# Fitting a minibinder to an Rrf2 family regulator

How can a small helical protein cover a patch of hydrocarbon side chains while accommodating the serines, amides and acids around it? Burying nonpolar surface is favorable, but polar groups that lose water need new partners. That is the problem posed by this site on an Rrf2 family transcriptional regulator from Enterobacteriaceae.

Target sequence: MMKDNSGSQRASVAVMVMIKFVKQYTGKPISLRQLSKETVSLSYLEQIFRYLRESSLVKATRGPGGGYIPTKENYSVGDIVRAMKCSGLYTQHVILAALDNISLTSLQEDTNYQLSAIE

Starting binder, 69 residues: SSESEKAEKLYKQVKNLVDAFEEFLEAQGIEDEEFEEIEKEFEEGGLSKEELIKILFRLIMVMIKIIAQ

Modelled complex:
Amino acid sequence: MMKDNSGSQRASVAVMVMIKFVKQYTGKPISLRQLSKETVSLSYLEQIFRYLRESSLVKATRGPGGGYIPTKENYSVGDIVRAMKCSGLYTQHVILAALDNISLTSLQEDTNYQLSAIE
Amino acid sequence: SSESEKAEKLYKQVKNLVDAFEEFLEAQGIEDEEFEEIEKEFEEGGLSKEELIKILFRLIMVMIKIIAQ
Repeated sequence: MMKDNSGSQRASVAVMVMIKFVKQYTGKPISLRQLSKETVSLSYLEQIFRYLRESSLVKATRGPGGGYIPTKENYSVGDIVRAMKCSGLYTQHVILAALDNISLTSLQEDTNYQLSAIE
Repeated sequence: SSESEKAEKLYKQVKNLVDAFEEFLEAQGIEDEEFEEIEKEFEEGGLSKEELIKILFRLIMVMIKIIAQ
């Protein structure tokens, strides 16, 4: 079964979502409903976070006050892109290695670059 | 200042990505108009930290577009 091309959009959105996620994190779990207020729809976040959880980049917590917490102190763009399991994201080690050198922390310094640019 | 040092670090990060992606595209025989615009803007210089972050985002999006083909 051929994979669709939506994986590149998912990876792009996931990078921007994770920038917001790590910026909002204060030590308490963040619900996807809370995160959707500043990012994308809840259903799309559920898809993204399923991939992130399956790659162990985030951990789900259950119960009242539940949500997601990060599993690493620092993420690279490469971490996020690989987790999205994009069709055609093949062994372009040079480019993925380059993305591994970009920390989400470097991108957090100006939060005004917006997810609106995705449209 | 501390902000100047952060901007210089970001500049180097963007430069390394532009150079690496340029080499990749040349090796593959790929031309991408958006990357050429990004490269031109970056090479003109004089970019603020905010402008560098915007360029970095655009560059990341183009890189993802091409490697996910």

Every structure and outcome here is a computed prediction, with no laboratory measurement behind it. Each mutant is made from, and compared with, the best design so far, called the parent. Substitutions are always in the binder.

## 1. Q69E

Q: Does Q69E improve, impair or maintain binding?

A: It likely maintains predicted binding. Loop residue Q69 only grazes target G88, and the glutamate only grazes target N5. So marginal a contact seems to give the new charge little influence. The parent stays.

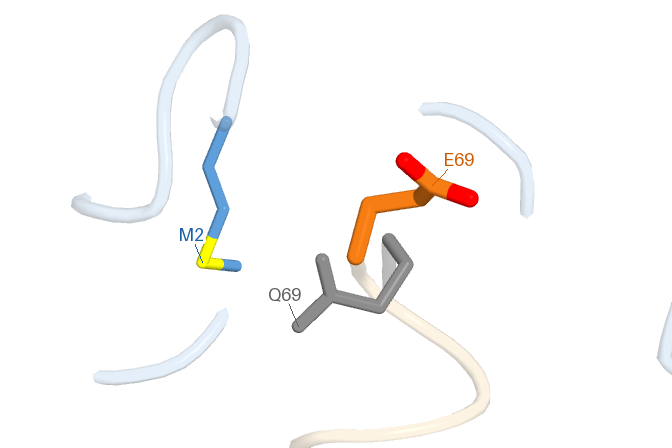
Q69E is shown with target M2, with the old side chain gray, the new one orange and the target's residues blue. Dashes in these pictures mark polar contacts in a single prediction; the text follows the consensus of the predictions, so the two can differ.

## 2. F57N

Q: What is the expected binding outcome of F57N?

A: Diminished binding is expected. In binder helix 3, F57 lies against target M16, I19, L107 and Y113. Asparagine keeps only Y113, and binder M61 also loses target M16. A small polar amide probably cannot cover this greasy surface as the ring does. The mutant is dropped.

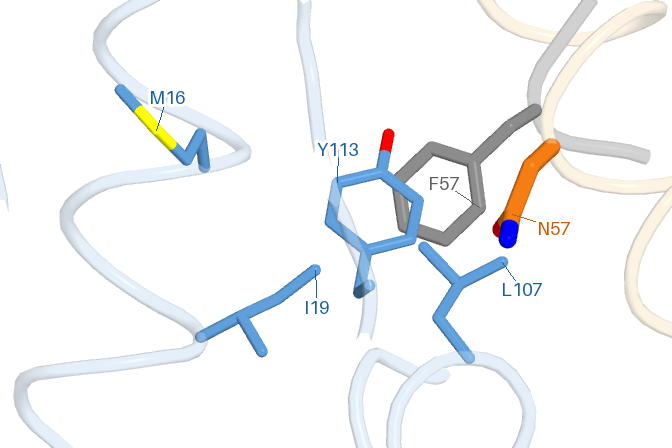
F57N is shown with target M16, I19, L107 and Y113.

## 3. K6E

Q: How would you characterise the impact of K6E on the bound state?

A: The modelled bound state is essentially unaltered. In binder helix 1, K6 forms a salt bridge with target E109, and glutamate puts like charges together instead. Binder I53 gains contact with target E109, while binder M61 loses target M16. Water may screen the repulsion. K6 stays.

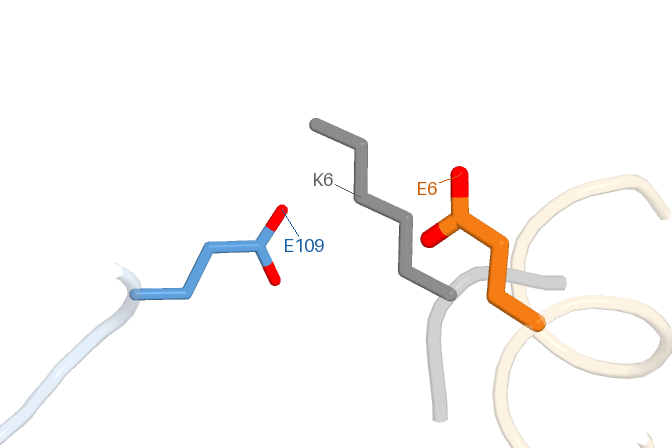
K6E is shown with target E109.

## 4. F24I and I60W

Q: Should F24I with I60W be avoided?

A: Yes, predicted binding drops sharply. In the parent, F24 in helix 1 rests on target Q92 and I95, and I60 in helix 3 on target V77 and I102. The mutant cannot be placed reliably and is discarded. Tryptophan may be too bulky, but losing the ring at position 24 could also contribute.

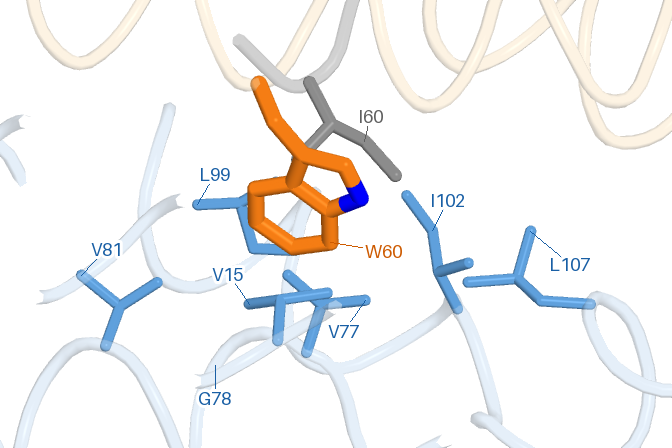
I60W, laid onto the parent's pose, is shown with target V15, V77, G78, V81, L99, I102 and L107.

## 5. K6A

Q: Would you estimate that K6A improves, impairs or maintains binding?

A: It is predicted to maintain binding. Alanine gives up the salt bridge to target E109 and finds no lasting contact, and binder K49 loses its bridge to E109 too. Together with K6E, this suggests that these charge pairs contribute little. The parent stays.

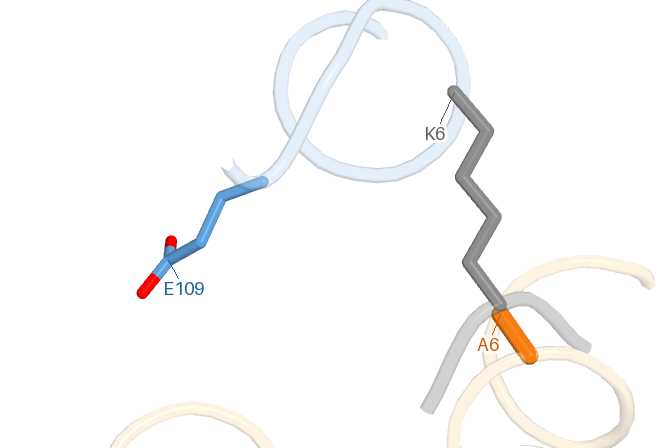
K6A is shown with target E109.

## 6. K6Q and Q69R

Q: What binding outcome do you expect from K6Q with Q69R?

A: Predicted binding is about unchanged. Binder Q6 brushes target E109 in place of the salt bridge. Binder R69 skims target D4, N5 and S87 as well as G88, but such glancing contacts apparently add little. Neither substitution is kept.

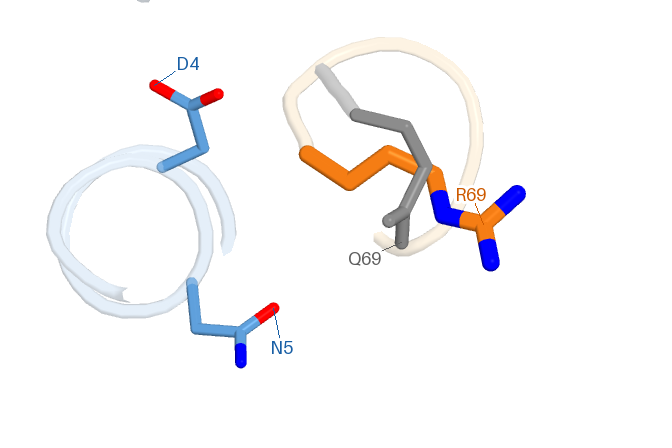
Q69R is shown with target D4 and N5.

## 7. L17M and M63K

Q: How do L17M and M63K together affect the bound state?

A: The modelled bound state is strongly destabilised. In the parent, L17 in helix 1 meets target A98 and I102, and M63 in helix 3 meets target I95 and L99. The mutant has no dependable placement and is dropped. Burying lysine's charge among hydrocarbons is a plausible cause, though L17M cannot be excluded.

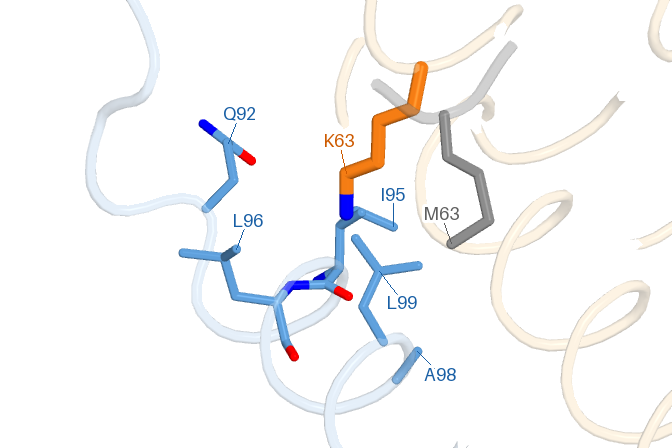
M63K, laid onto the parent's pose, is shown with target Q92, I95, L96, A98 and L99.

## 8. E50D

Q: Should E50D be avoided?

A: Not necessarily; it is predicted to be neutral. E50, in binder helix 3, just reaches target D110, while the shorter aspartate makes no persistent contact. A faint touch between acids is presumably little to lose. The parent stays.

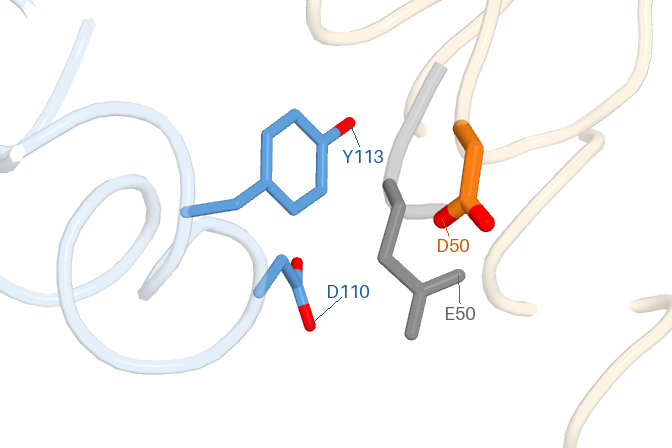
E50D is shown with target D110 and Y113.

## 9. A20V and F24M

Q: Do A20V and F24M together improve, impair or maintain binding?

A: They likely maintain predicted binding. In binder helix 1, position 20 trades a light touch on target I95 for one on A98. Position 24 keeps target I95 and exchanges Q92 for T91 and V94, while binder K49 loses its bridge to target E109. Flexible, nonpolar methionine seems an adequate substitute in this pairing. Neither substitution is kept.

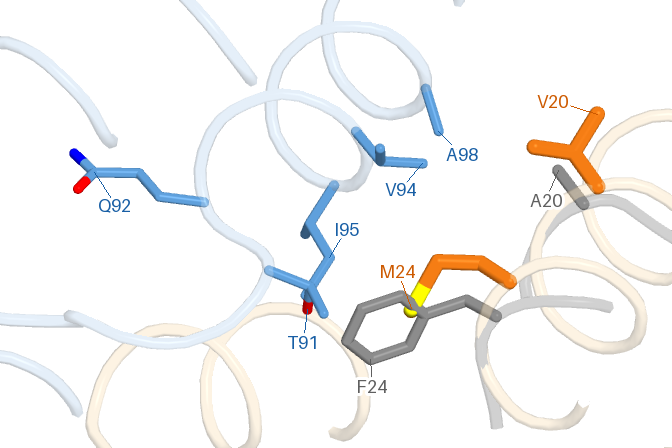
F24M and A20V are shown with target T91, Q92, V94, I95 and A98.

## 10. L17F and I67Y

Q: What is the expected binding outcome of L17F with I67Y?

A: Weaker binding is expected. In the parent, L17 contacts target A98 and I102, and I67 in helix 3 fits against target L89, Q92 and I95. How the mutant sits is uncertain. Either aromatic ring might crowd a space suited to a smaller side chain. The parent stays.

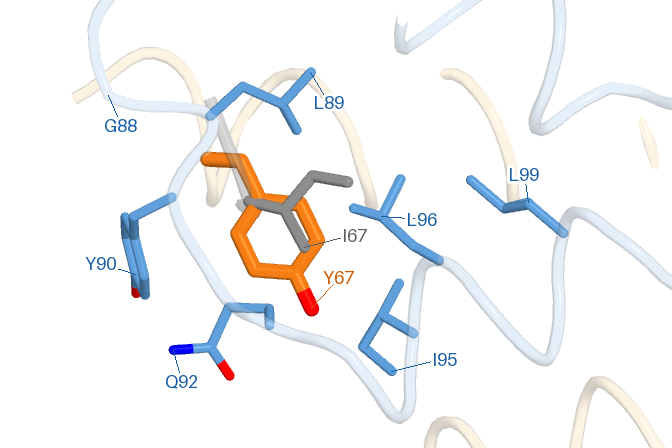
I67Y, laid onto the parent's pose, is shown with target G88, L89, Y90, Q92, I95, L96 and L99.

## 11. V18M

Q: How would you characterise the impact of V18M on the bound state?

A: The modelled bound state is stabilised. Neither valine nor methionine at this helix 1 position keeps contact with the target, so the contacts do not explain the gain. This mutant becomes the parent.

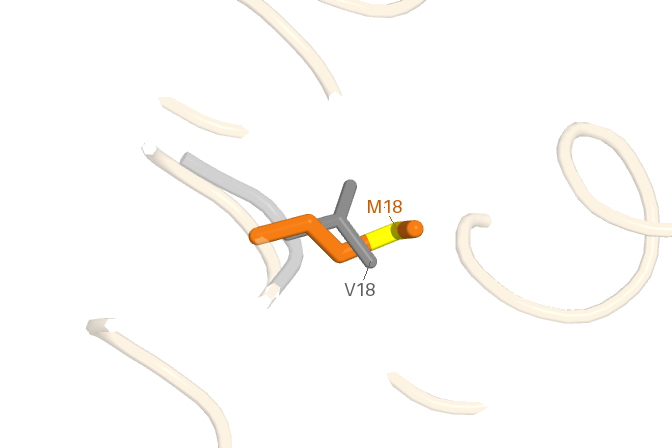
V18M is shown with no target residue close enough to draw.

## 12. L56F

Q: Should L56F be avoided?

A: Yes, predicted binding drops. Both leucine and phenylalanine at this helix 3 position press against target I102 and L107. Binder I60 gains target I102, but binder L17 loses target A98. The larger, flat ring may disturb neighbouring packing while reaching no new partner itself. L56 stays.

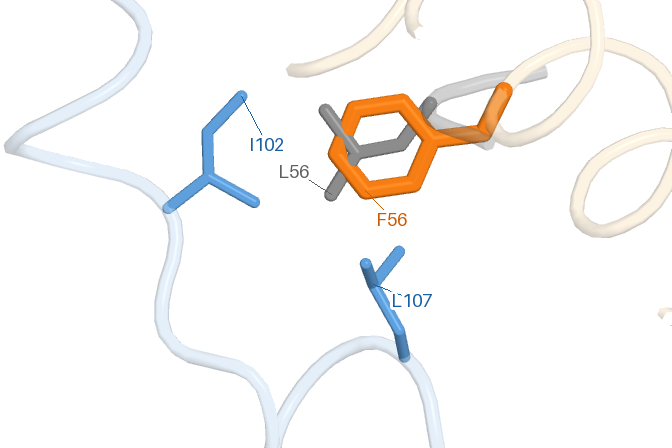
L56F is shown with target I102 and L107.

## 13. E50P and I67T

Q: Would you estimate that E50P with I67T improves, impairs or maintains binding?

A: It is predicted to improve binding greatly. Binder P50 rests against target Y113, where E50 only brushed target D110. Binder position 67 leaves target Q92 and I95 for G88 and L89, and the threonine hydrogen bonds to the L89 backbone. Threonine is branched like isoleucine, but its hydroxyl can satisfy a backbone polar group.

The binder also repositions. Its L10 meets target L107, its Q13 hydrogen bonds to the target N101 backbone, and its E3 approaches the like charge of target E109. Binder L17, I60 and I64 lose target I102, V77 and A11, respectively. Neither substitution can be credited alone, and both enter the parent.

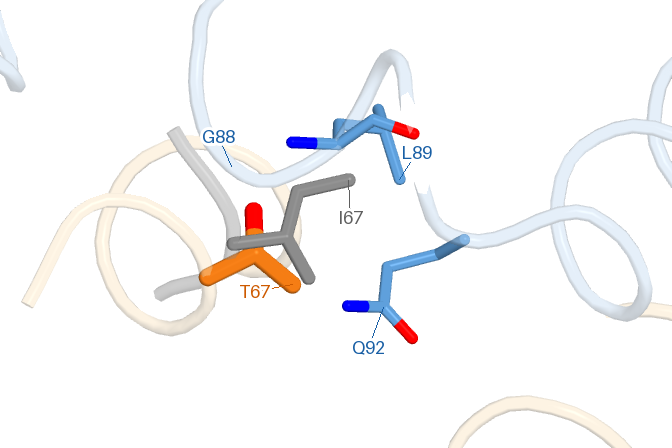
I67T, with the old binder laid onto the new pose, is shown with target G88, L89 and Q92.

## 14. I64V

Q: What binding outcome do you expect from I64V?

A: Improved binding is predicted. In binder helix 3, I64 contacts target S8, C86 and L89; valine keeps S8 and C86 and trades L89 for G7. Binder K49 gains target L107, binder I60 gains target A11, and binder F57 replaces packing against target S12 with a hydrogen bond from its own backbone. Trimming a carbon may let the helix settle against these small residues. V64 is carried forward.

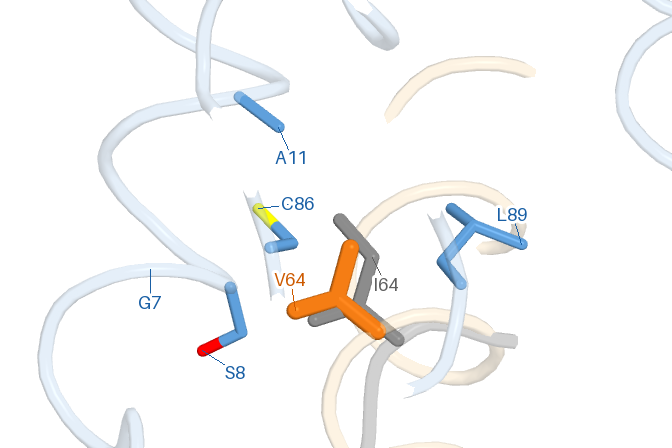
I64V is shown with target G7, S8, A11, C86 and L89.

## 15. I53T

Q: How does I53T affect the bound state?

A: Its computed stability is about the same. Threonine keeps this helix 3 position against target L107, perhaps through its methyl group. Binder M61 gains target Q9, while binder K49 loses target L107 and a hydrogen bond to the target Q108 backbone. The parent stays.

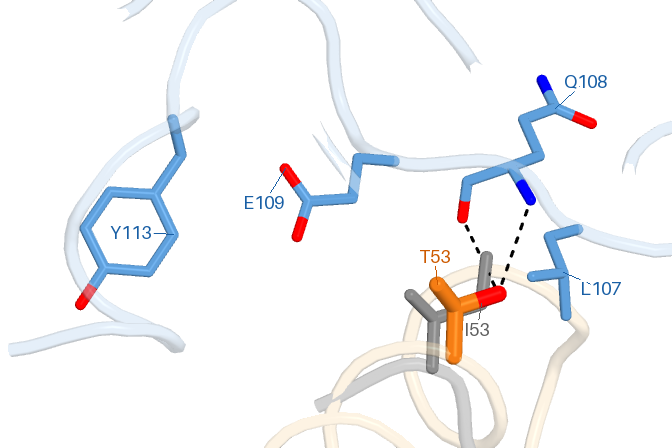
I53T is shown with target L107, Q108, E109 and Y113.

## 16. K54Y

Q: Should K54Y be avoided?

A: Not necessarily; the prediction is neutral. Neither side chain at this helix 3 position engages the target consistently, so the ring probably has little to cover. Binder M61 gains target Q9 without evident benefit. K54 stays.

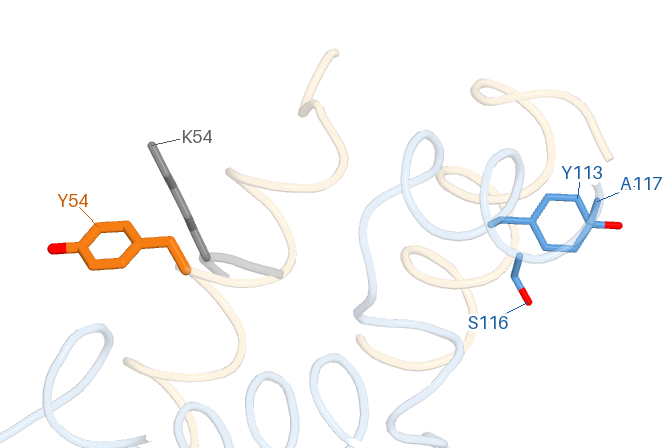
K54Y is shown with target Y113, S116 and A117.

## 17. Q13K and M63I

Q: Do Q13K and M63I together improve, impair or maintain binding?

A: They likely maintain predicted binding. In binder helix 1, K13 preserves the hydrogen bond to the target N101 backbone and the contact with target I102, and adds packing against N101. Binder position 63 stays nonpolar, keeping target I95 and trading L99 for L89. Binder A20 gains target V94, but binder T67 loses its hydrogen bond to target L89. Gains and losses may cancel, and the parent stays.

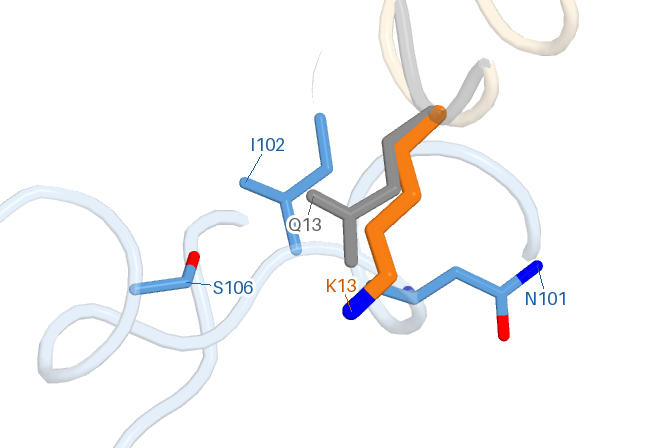
Q13K is shown with target N101, I102 and S106.

## 18. Q13K

Q: What is the expected binding outcome of Q13K alone?

A: Binding is expected to be about unchanged. Like glutamine, lysine donates a hydrogen bond to the target N101 backbone and lies against target I102. A long hydrogen bond donor seems sufficient, charged or not. This also suggests that M63I is roughly neutral in the previous mutant. Q13 stays.

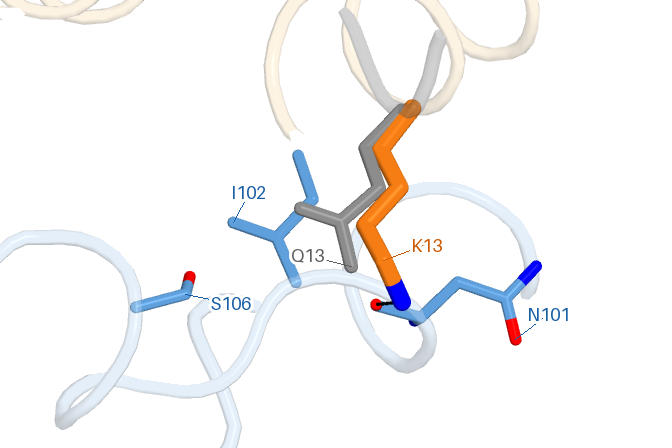
Q13K is shown with target N101, I102 and S106.

## What this target wants

The best design is mutant 14, which carries V18M, E50P, I64V and I67T and is predicted to bind far better than the start, with a confidently modelled interface.

Final sequence: SSESEKAEKLYKQVKNLMDAFEEFLEAQGIEDEEFEEIEKEFEEGGLSKPELIKILFRLIMVMVKITAQ

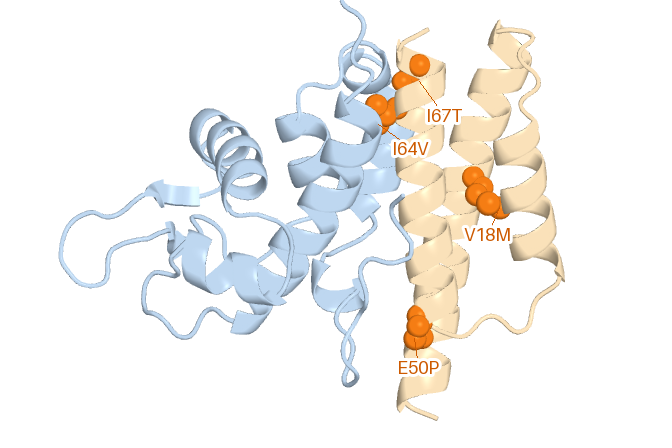
The whole final complex is shown with the target pale blue, the binder pale orange and side chains that differ from the start as orange spheres.

The predictions favor a nonpolar face on binder helix 3: L56 against target I102 and L107, F57 against target V15 and M16, I60 against target A11, S12 and V81, M61 against target S8 and S12, and M63 against target I95 and L99. From helix 1, binder L17, F21 and F24 extend the cover around target I95 and A98, and binder L10 meets target L107.

They also favor compact side chains toward the end of helix 3, with valine at 64 and threonine at 67, the latter tested only alongside proline at 50. Binder Q13, K49 and T67 supply hydrogen bonds to the target's backbone. Methionine at 18 is preferred for reasons the contacts do not reveal, while charge changes at binder positions 6, 54 and 69 make little difference.

The predictions argue against a small polar residue at binder position 57 and an aromatic ring at 56. Less certainly, because the evidence comes from paired substitutions, they also disfavor a charge at 63 and bulky rings at 17, 60 and 67.